# Nanobody substitutions against a bacterial DUF4286 domain-containing protein

Target sequence: MATVLFMVKASIPKEKEEAFNRWYDEVHVPMFLQFNGAVSARRYKAILGEDKYQYLAMYELKDEATFQKLMDSDHFKALKADYDAKFGSVSERARVAYVQVFP

Starting nanobody (VHH): QVQLQESGGGLVQPGGSLRLSCAASGFTFSENFMYWVRQAPEKGLEWVSTILLDNDDTYYKDSVKGRFTVSRDNAKNTLYLQMNSLKPEDAAQYYCAKLKDIPRGSAARPGDGLYRGQGTQVTVSS

Modelled complex:
């Protein structure tokens, strides 16, 4: 079954970077992974290119139906609200999602 | 070596209350975020609550928000869960937990990377 990659890019000021990364890794990612059908998560830091977002959270979901359920869920709404409460005033985000086409 | 020991479970009527405790050792408790998770028979592990380094930063699963309160005593290396207005769907084995380090190159996965104790049973019966 083709999986979906849900990607969230984020900016963060340097002075808040350490607290943001710890919170993201230890609170936000574990909370996301409680969603039924979440497969895995990794986070990456930008190393090449002109991108205003320094960080990428990459979540794999088991299929497109699961991704649609996530988008409509109270779980995702709560994740967004928590992020906004903690870092919304200093962090910008961009969200994109891709369905697997190979293999 | 990380050690976590839960206690305080028991049998309670719907609407009743219980207070769970978790004694922690083998790591610097005051520098670690702590978690409560639970497991009902034939179900997967379910996240319940997270507490950061002090009692001002707490998070709850929606179904327990307003009924459960997580707290910590860093001087005693102890994590607590006050459970009020208990419902039959809250019946489960409750575990306190701490994240394990995940090796670079690995992915974070559901249920991976938790230290937890043996748990304490919460039973809610009418």
């Amino acid at each position: 079954m083709a999986t979906v990659l849900f990607m969230v890019k984020a900016s963060i000021p340097k002075e808040k970077e350490e607290a943001f990364n710890r919170w993201y890794d230890e609170v936000h990612v574990p909370m996301f992974l409680q969603f039924n059908g979440a497969v895995s998560a990794r986070r990456y830091k930008a190393i090449l290119g002109e991108d205003k977002y320094q960080y990428l959270a990459m979540y794999e979901l088991k299929d497109e139906a699961t991704f649609q359920k996530l988008m409509d869920s109270d779980h995702f709404k709560a994740l967004k609200a928590d992020y906004d409460a903690k870092f919304g005033s200093v962090s910008e985000r961009a969200r994109v999602a891709y369905v697997q086409v190979f293999p | 070596q990380v050690q976590l020991q839960e206690s305080g479970g028991g049998l309670v009527q719907p609407g009743g209350s219980l207070r769970l405790s978790c004694a922690a050792s083998g790591f610097t408790f005051s520098e670690n975020f702590m978690y409560w998770v639970r497991q009902a028979p034939e179900k997967g592990l379910e996240w319940v609550s997270t507490i950061l380094l002090d009692n001002d930063d707490t998070y709850y699963k929606d179904s327990v928000k307003g009924r459960f309160t997580v707290s910590r005593d860093n001087a005693k290396n102890t994590l607590y869960l006050q459970m009020n207005s208990l419902k039959p769907e809250d019946a489960a084995q409750y575990y306190c937990a701490k994240l394990k380090d995940i090796p670079r190159g690995s992915a974070a996965r559901p249920g991976d990377g938790l230290y937890r104790g043996q748990g304490t049973q919460v039973t809610v019966s009418s």

The site on the target combines a helical surface, spanning R22 to Q34 and including D82 and K86, with loop residue A38 and a strand from V39 to R42. The nanobody's first two binding loops, CDR1 and CDR2, face the helices, while CDR3 also reaches the strand.

All structures and binding changes here are predictions rather than measurements. Numbering is sequential along each chain, with no antibody scheme. Every substitution is in the binder, and each mutant is built from and compared with the incumbent, the best design so far.

## 1. F33M and Y35H

In CDR1, F33 rests against target R22, E26 and V27, while Y35 hydrogen-bonds to the E26 backbone. What happens with methionine and histidine in their places?

Result: Predicted affinity decreases. No reliable pose emerges, but histidine may be too short to make tyrosine's hydrogen bond.

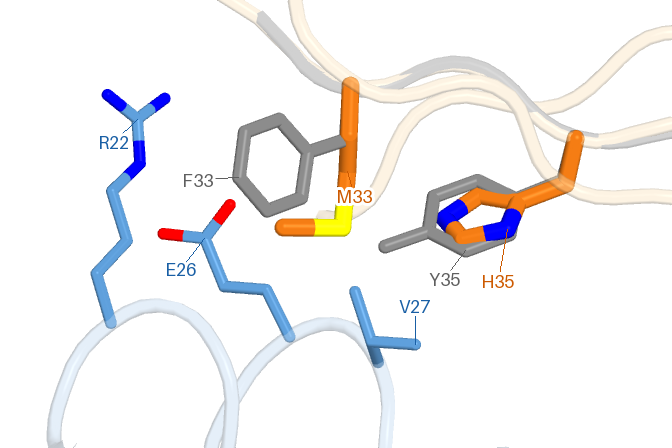
F33M and Y35H are overlaid on the incumbent's pose, with old side chains gray, new ones orange, and target R22, E26 and V27 blue. Here and below, any dashes link polar atoms that lie close in one sampled model; only those that persist from model to model count as bonds in the text.

## 2. F33N and R109D

F33 covers target R22, E26 and V27, and CDR3's R109 lies against target S40. How do a small amide and a reversed charge fare?

Result: The mutant badly underperforms in silico. Its placement is uncertain, and either lost aromatic packing or the new acid could be responsible.

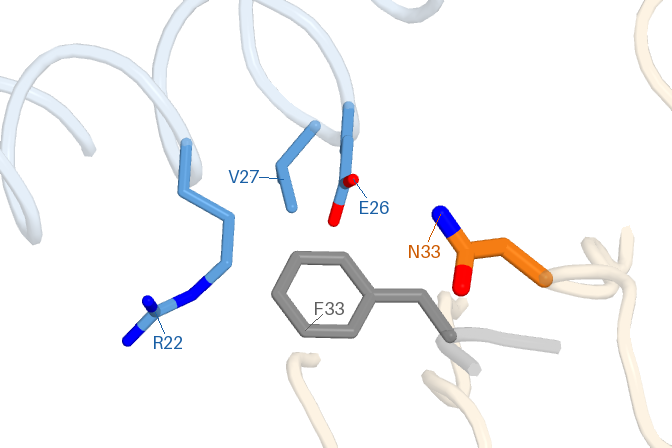
F33N is shown with target R22, E26 and V27.

## 3. Y59D and A107Y

CDR2's Y59 hydrogen-bonds to target W23 and K86 and contacts V27 and D82. CDR3's A107 touches target R42. What if the first shrinks and the second grows?

Result: Predicted affinity decreases sharply. The geometry is unresolved, though aspartate probably cannot span tyrosine's partners, and a ring at 107 may crowd the strand.

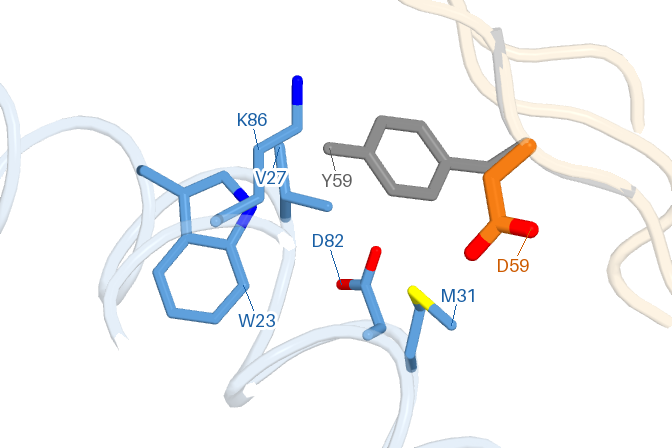
Y59D is overlaid on the incumbent's pose near target W23, V27, M31, D82 and K86.

## 4. E31W and A108V

Both positions hydrogen-bond through their backbones, CDR1's E31 to target R22 and CDR3's A108 to target A41. Do their side chains matter?

Result: There is a large decrease in predicted affinity, with no dependable pose. Branched valine might distort the backbone pairing, or tryptophan might fit poorly.

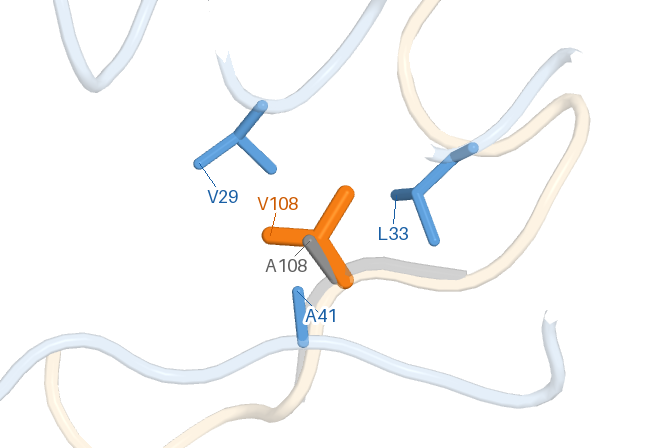
A108V appears beside target V29, L33 and A41.

## 5. G105W and A107E

In CDR3, the G105 backbone hydrogen-bonds to target R42, which A107 also touches. How do an indole and an acid suit this arginine?

Result: The pair underperforms in silico. Its contacts cannot be assigned, but losing glycine's flexibility may outweigh any charge attraction.

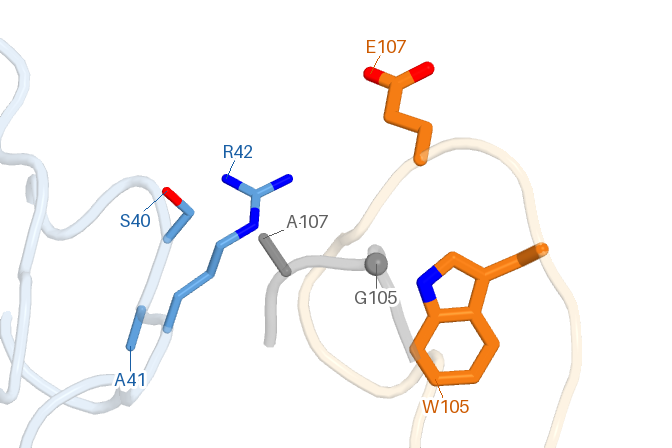
G105W and A107E are overlaid on the incumbent's pose beside target S40, A41 and R42.

## 6. N32R and R109L

CDR1's N32 only grazes target R22, while R109 contacts target S40. What follows from adding a positive charge at 32 and removing one at 109?

Result: Predicted affinity decreases. Repulsion from target R22 is one possibility, although the structure is too uncertain to show it.

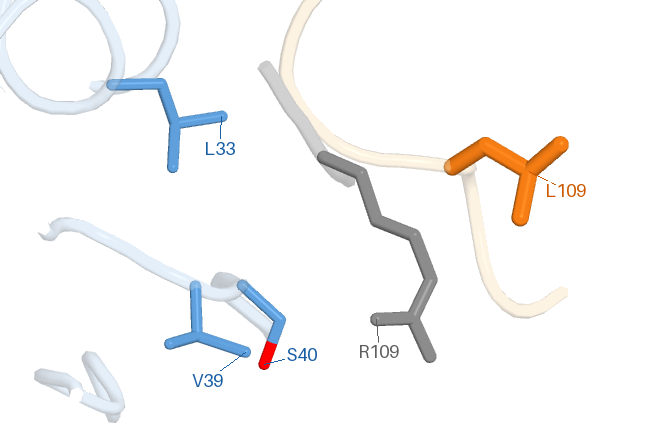
R109L is overlaid on the incumbent's pose near target L33, V39 and S40.

## 7. L99K and A107D

CDR3's L99 leans on target E26, and A107 on target R42. What happens when each takes the charge opposite to its partner's?

Result: This mutant underperforms in silico and cannot be placed reliably. Stripping water from the new charges may cost more than salt bridges repay.

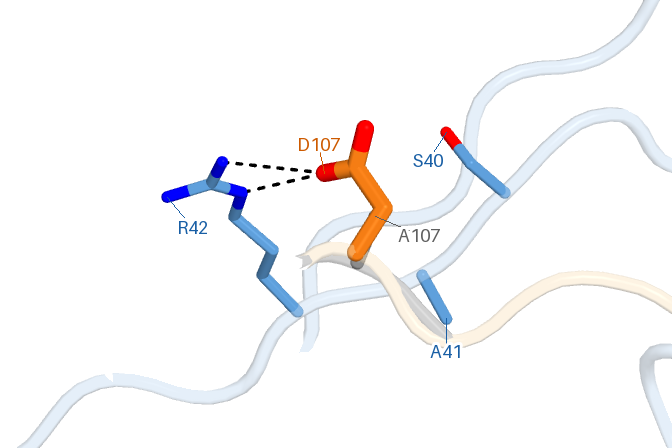
A107D is shown with target S40, A41 and R42.

## 8. F33M and G105Q

F33 sits against target R22, E26 and V27, and the G105 backbone bonds to target R42. How do two flexible side chains fare here?

Result: Predicted affinity decreases steeply, and the binding mode is unclear. The loss exceeds that of mutant 1, which shares F33M, but neither isolates methionine's effect.

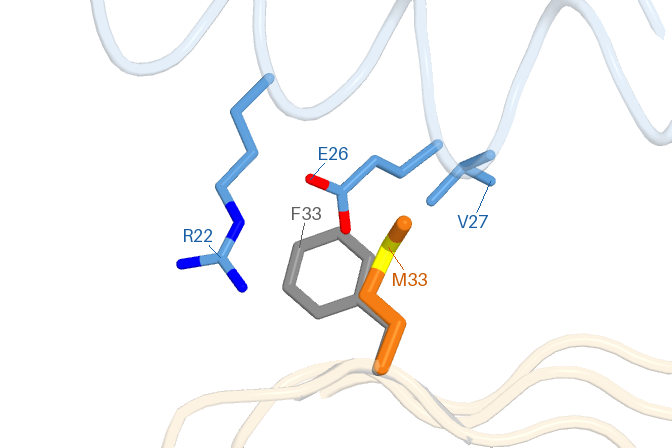
F33M is overlaid on the incumbent's pose against target R22, E26 and V27.

## 9. Y59N and A108M

Y59 reaches target W23, V27, D82 and K86, while A108 pairs with the backbone of target A41. What comes of shortening one and lengthening the other?

Result: Predicted affinity is essentially unchanged, so the starting design remains the incumbent. N59 hydrogen-bonds only to target D82, and binder D57 loses its salt bridge to target K86. M108 keeps the backbone bond and adds packing against target P30 and L33. Binder T50 also gains contact with target V27, and binder P110 with target A38 and V39. Gains and losses plausibly cancel.

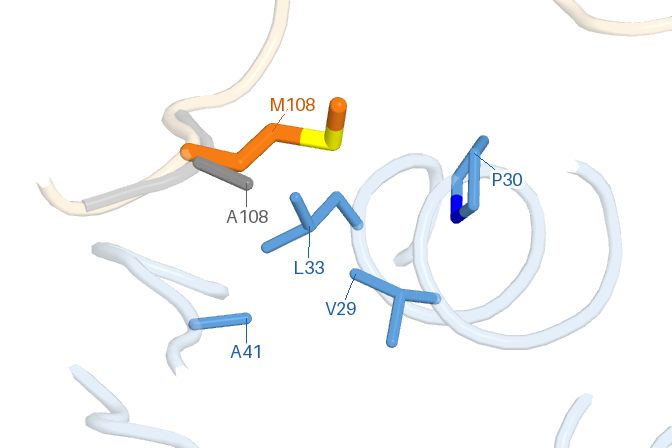
A108M appears among target V29, P30, L33 and A41.

## 10. L53Y and P110M

CDR2's L53 brushes target R22, and CDR3's P110 rests on target L33. What do larger side chains do here?

Result: The mutant underperforms in silico by a wide margin. With no trustworthy pose, crowding at either position is only a guess.

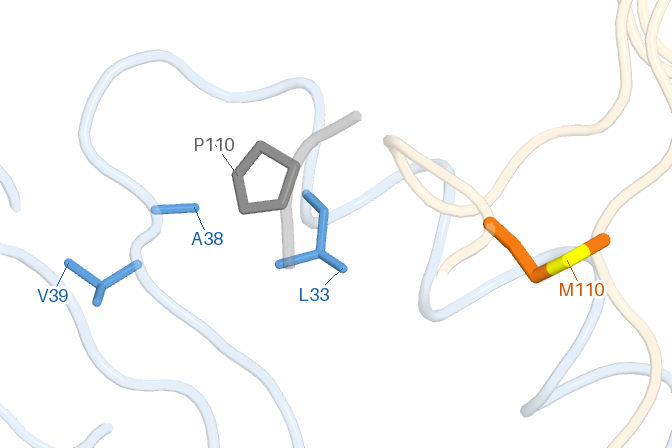
P110M is overlaid on the incumbent's pose near target L33, A38 and V39.

## 11. Y59W and A108F

Y59 hydrogen-bonds to target W23 and K86, and A108 to the backbone of target A41. How does the interface respond to tryptophan and phenylalanine?

Result: Predicted affinity decreases. The new contacts are unknown, but tryptophan lacks tyrosine's hydroxyl, and a rigid ring may fit awkwardly at 108.

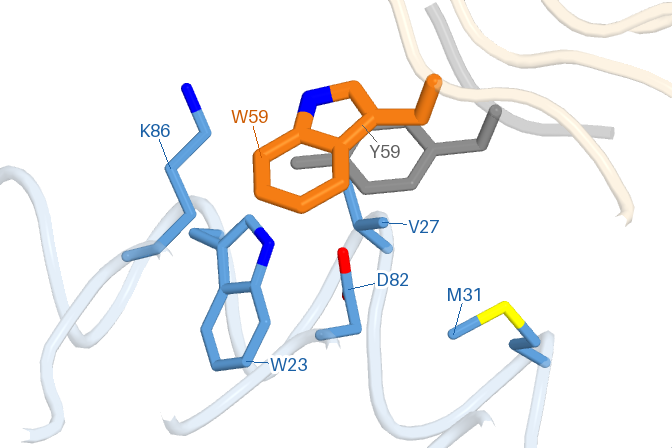
Y59W is shown with target W23, V27, M31, D82 and K86.

## 12. S106G and R109G

In CDR3, S106 skims target R42 and R109 meets target S40. What if both side chains disappear?

Result: A large decrease in predicted affinity follows, without a settled pose. Two extra glycines may leave the loop too mobile.

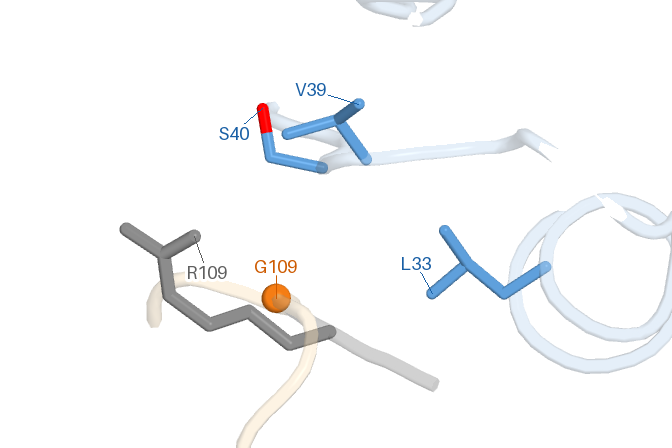
R109G appears beside target L33, V39 and S40.

## 13. A108M and G113Y

A108 bonds to the backbone of target A41, while G113, also in CDR3, makes no lasting target contact. What do methionine and tyrosine change?

Result: The mutant strongly outperforms in silico and becomes the incumbent, carrying both substitutions forward. M108 retains its backbone bond, both new side chains pack against target P30 and L33, and Y113 hydrogen-bonds to the P30 backbone. Binder S106 adds a backbone bond to target R42, and binder P110 reaches target A38. Covering the nonpolar patch probably drives the gain, although neither substitution is tested alone.

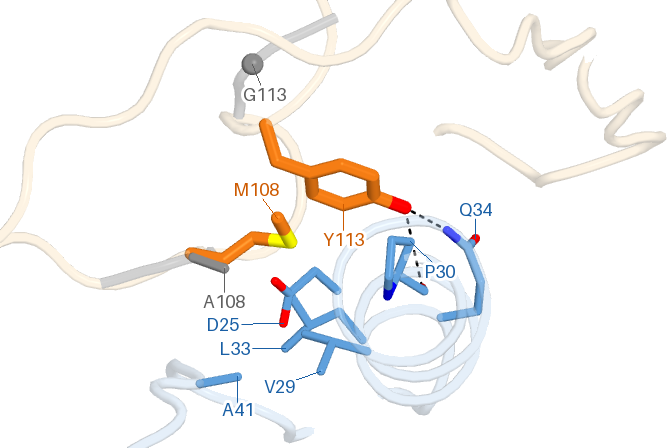
A108M and G113Y are shown with target V29, P30, L33, Q34 and A41.

## 14. L53Q and R109W

In this incumbent, L53 lies against target R22, while R109 touches target S40 and sits near the like charge of R42. How do glutamine and tryptophan compare?

Result: Predicted affinity decreases greatly. W109 still contacts target S40, but Q53 scarcely reaches target R22, and binder G105 loses its backbone bond to target R42. These losses may outweigh any relief of repulsion.

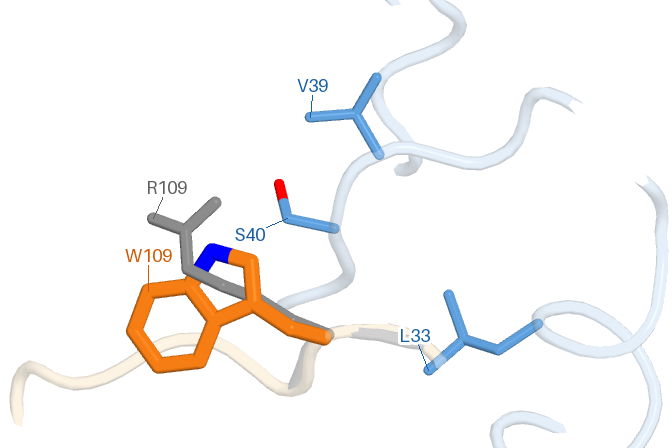
R109W appears with target L33, V39 and S40.

## 15. E31Y and F33Y

The E31 backbone bonds to target R22, and F33 contacts target R22, E26 and V27. What does tyrosine do at both positions?

Result: The pair underperforms in silico. Those contacts persist, and Y33 even adds a hydrogen bond to target R22, so the contacts do not explain the loss.

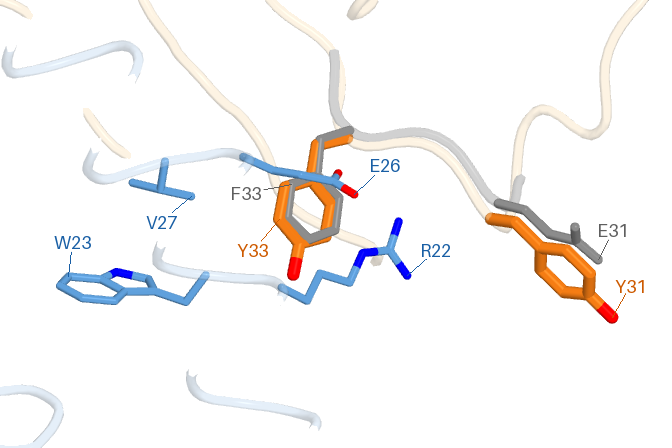
E31Y and F33Y are shown with target R22, W23, E26 and V27.

## 16. L53Y and A107S

L53 and A107 each rest on a target arginine, R22 and R42 respectively. How do hydroxyl-bearing replacements fare?

Result: Predicted affinity decreases sharply, and no convincing pose is found. L53Y also occurs in mutant 10, making it a suspect, though serine may contribute.

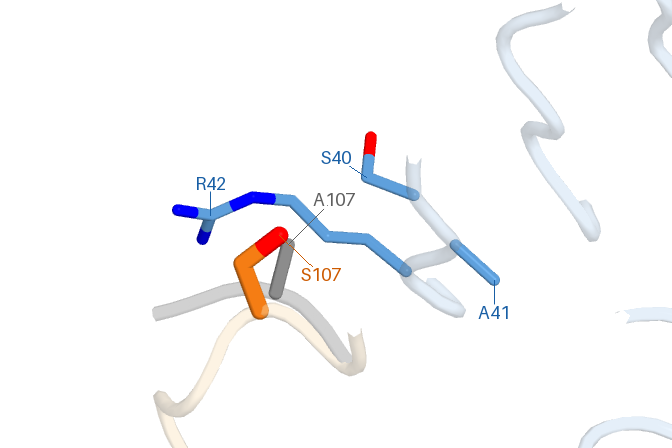
A107S appears beside target S40, A41 and R42.

## 17. S106Q and P110A

The S106 backbone bonds to target R42, and P110 contacts target L33, A38 and V39. What happens with glutamine and alanine instead?

Result: Predicted affinity increases, and both substitutions join the incumbent. A110 keeps contact with target L33 and V39 and forms a backbone-to-backbone hydrogen bond with V39. Alanine has the amide hydrogen that proline lacks, which may explain the gain. Q106 only grazes target R42, and binder R109 leaves target S40. In CDR2, L52 gains contact with target V27, and Y59 a hydrogen bond to target D82.

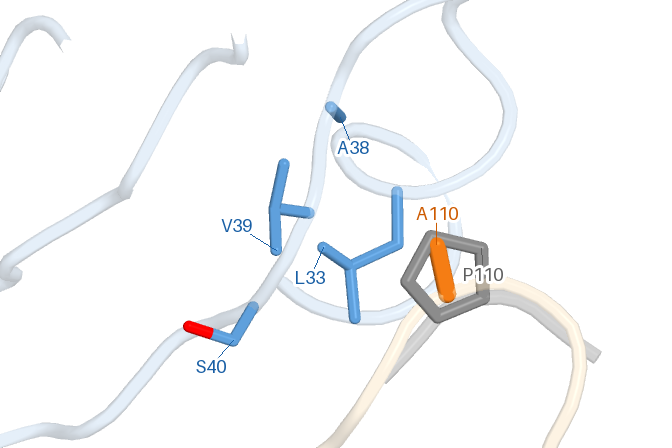
P110A is shown with target L33, A38, V39 and S40.

## What the target wants

The best design overall carries S106Q, A108M, P110A and G113Y. It far outperforms the start in silico, and its interface is confidently predicted.

Final sequence: QVQLQESGGGLVQPGGSLRLSCAASGFTFSENFMYWVRQAPEKGLEWVSTILLDNDDTYYKDSVKGRFTVSRDNAKNTLYLQMNSLKPEDAAQYYCAKLKDIPRGQAMRAGDYLYRGQGTQVTVSS

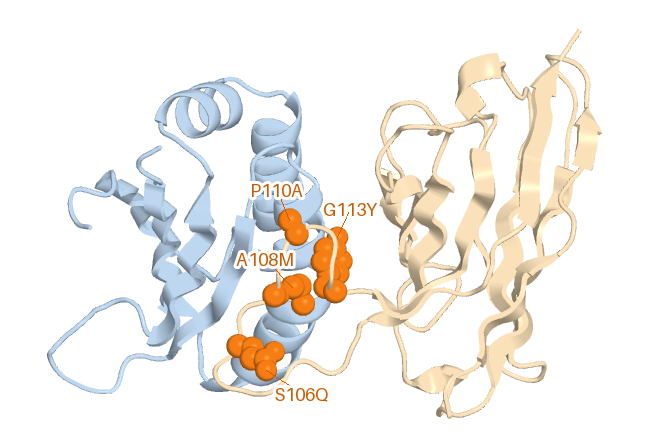
The final complex shows the target in pale blue and the binder in pale orange, with side chains that differ from the start as orange spheres.

The predictions favor a CDR3 that covers target P30 and L33 with a flexible nonpolar side chain at 108 and a hydrogen-bonding aromatic at 113. They also favor backbone bonds along the strand, from binder G105, M108 and A110 to target R42, A41 and V39 respectively, with small residues at 105, 107 and 110.

On the helices, the favored binder keeps its aromatics: F33 against target R22, E26 and V27, Y35 bonded to the E26 backbone, and Y59 bonded to target W23, D82 and K86. Binder L52 and L99 add packing, as does framework W47, which is never varied, against target M31 and Q34.

Because substitutions come in pairs, the warnings are tentative. The predictions disfavor mutants that replace binder F33, L53 or G105, loosen CDR3 with extra glycines, or put charges at 99 and 107, even when an opposite target charge lies nearby.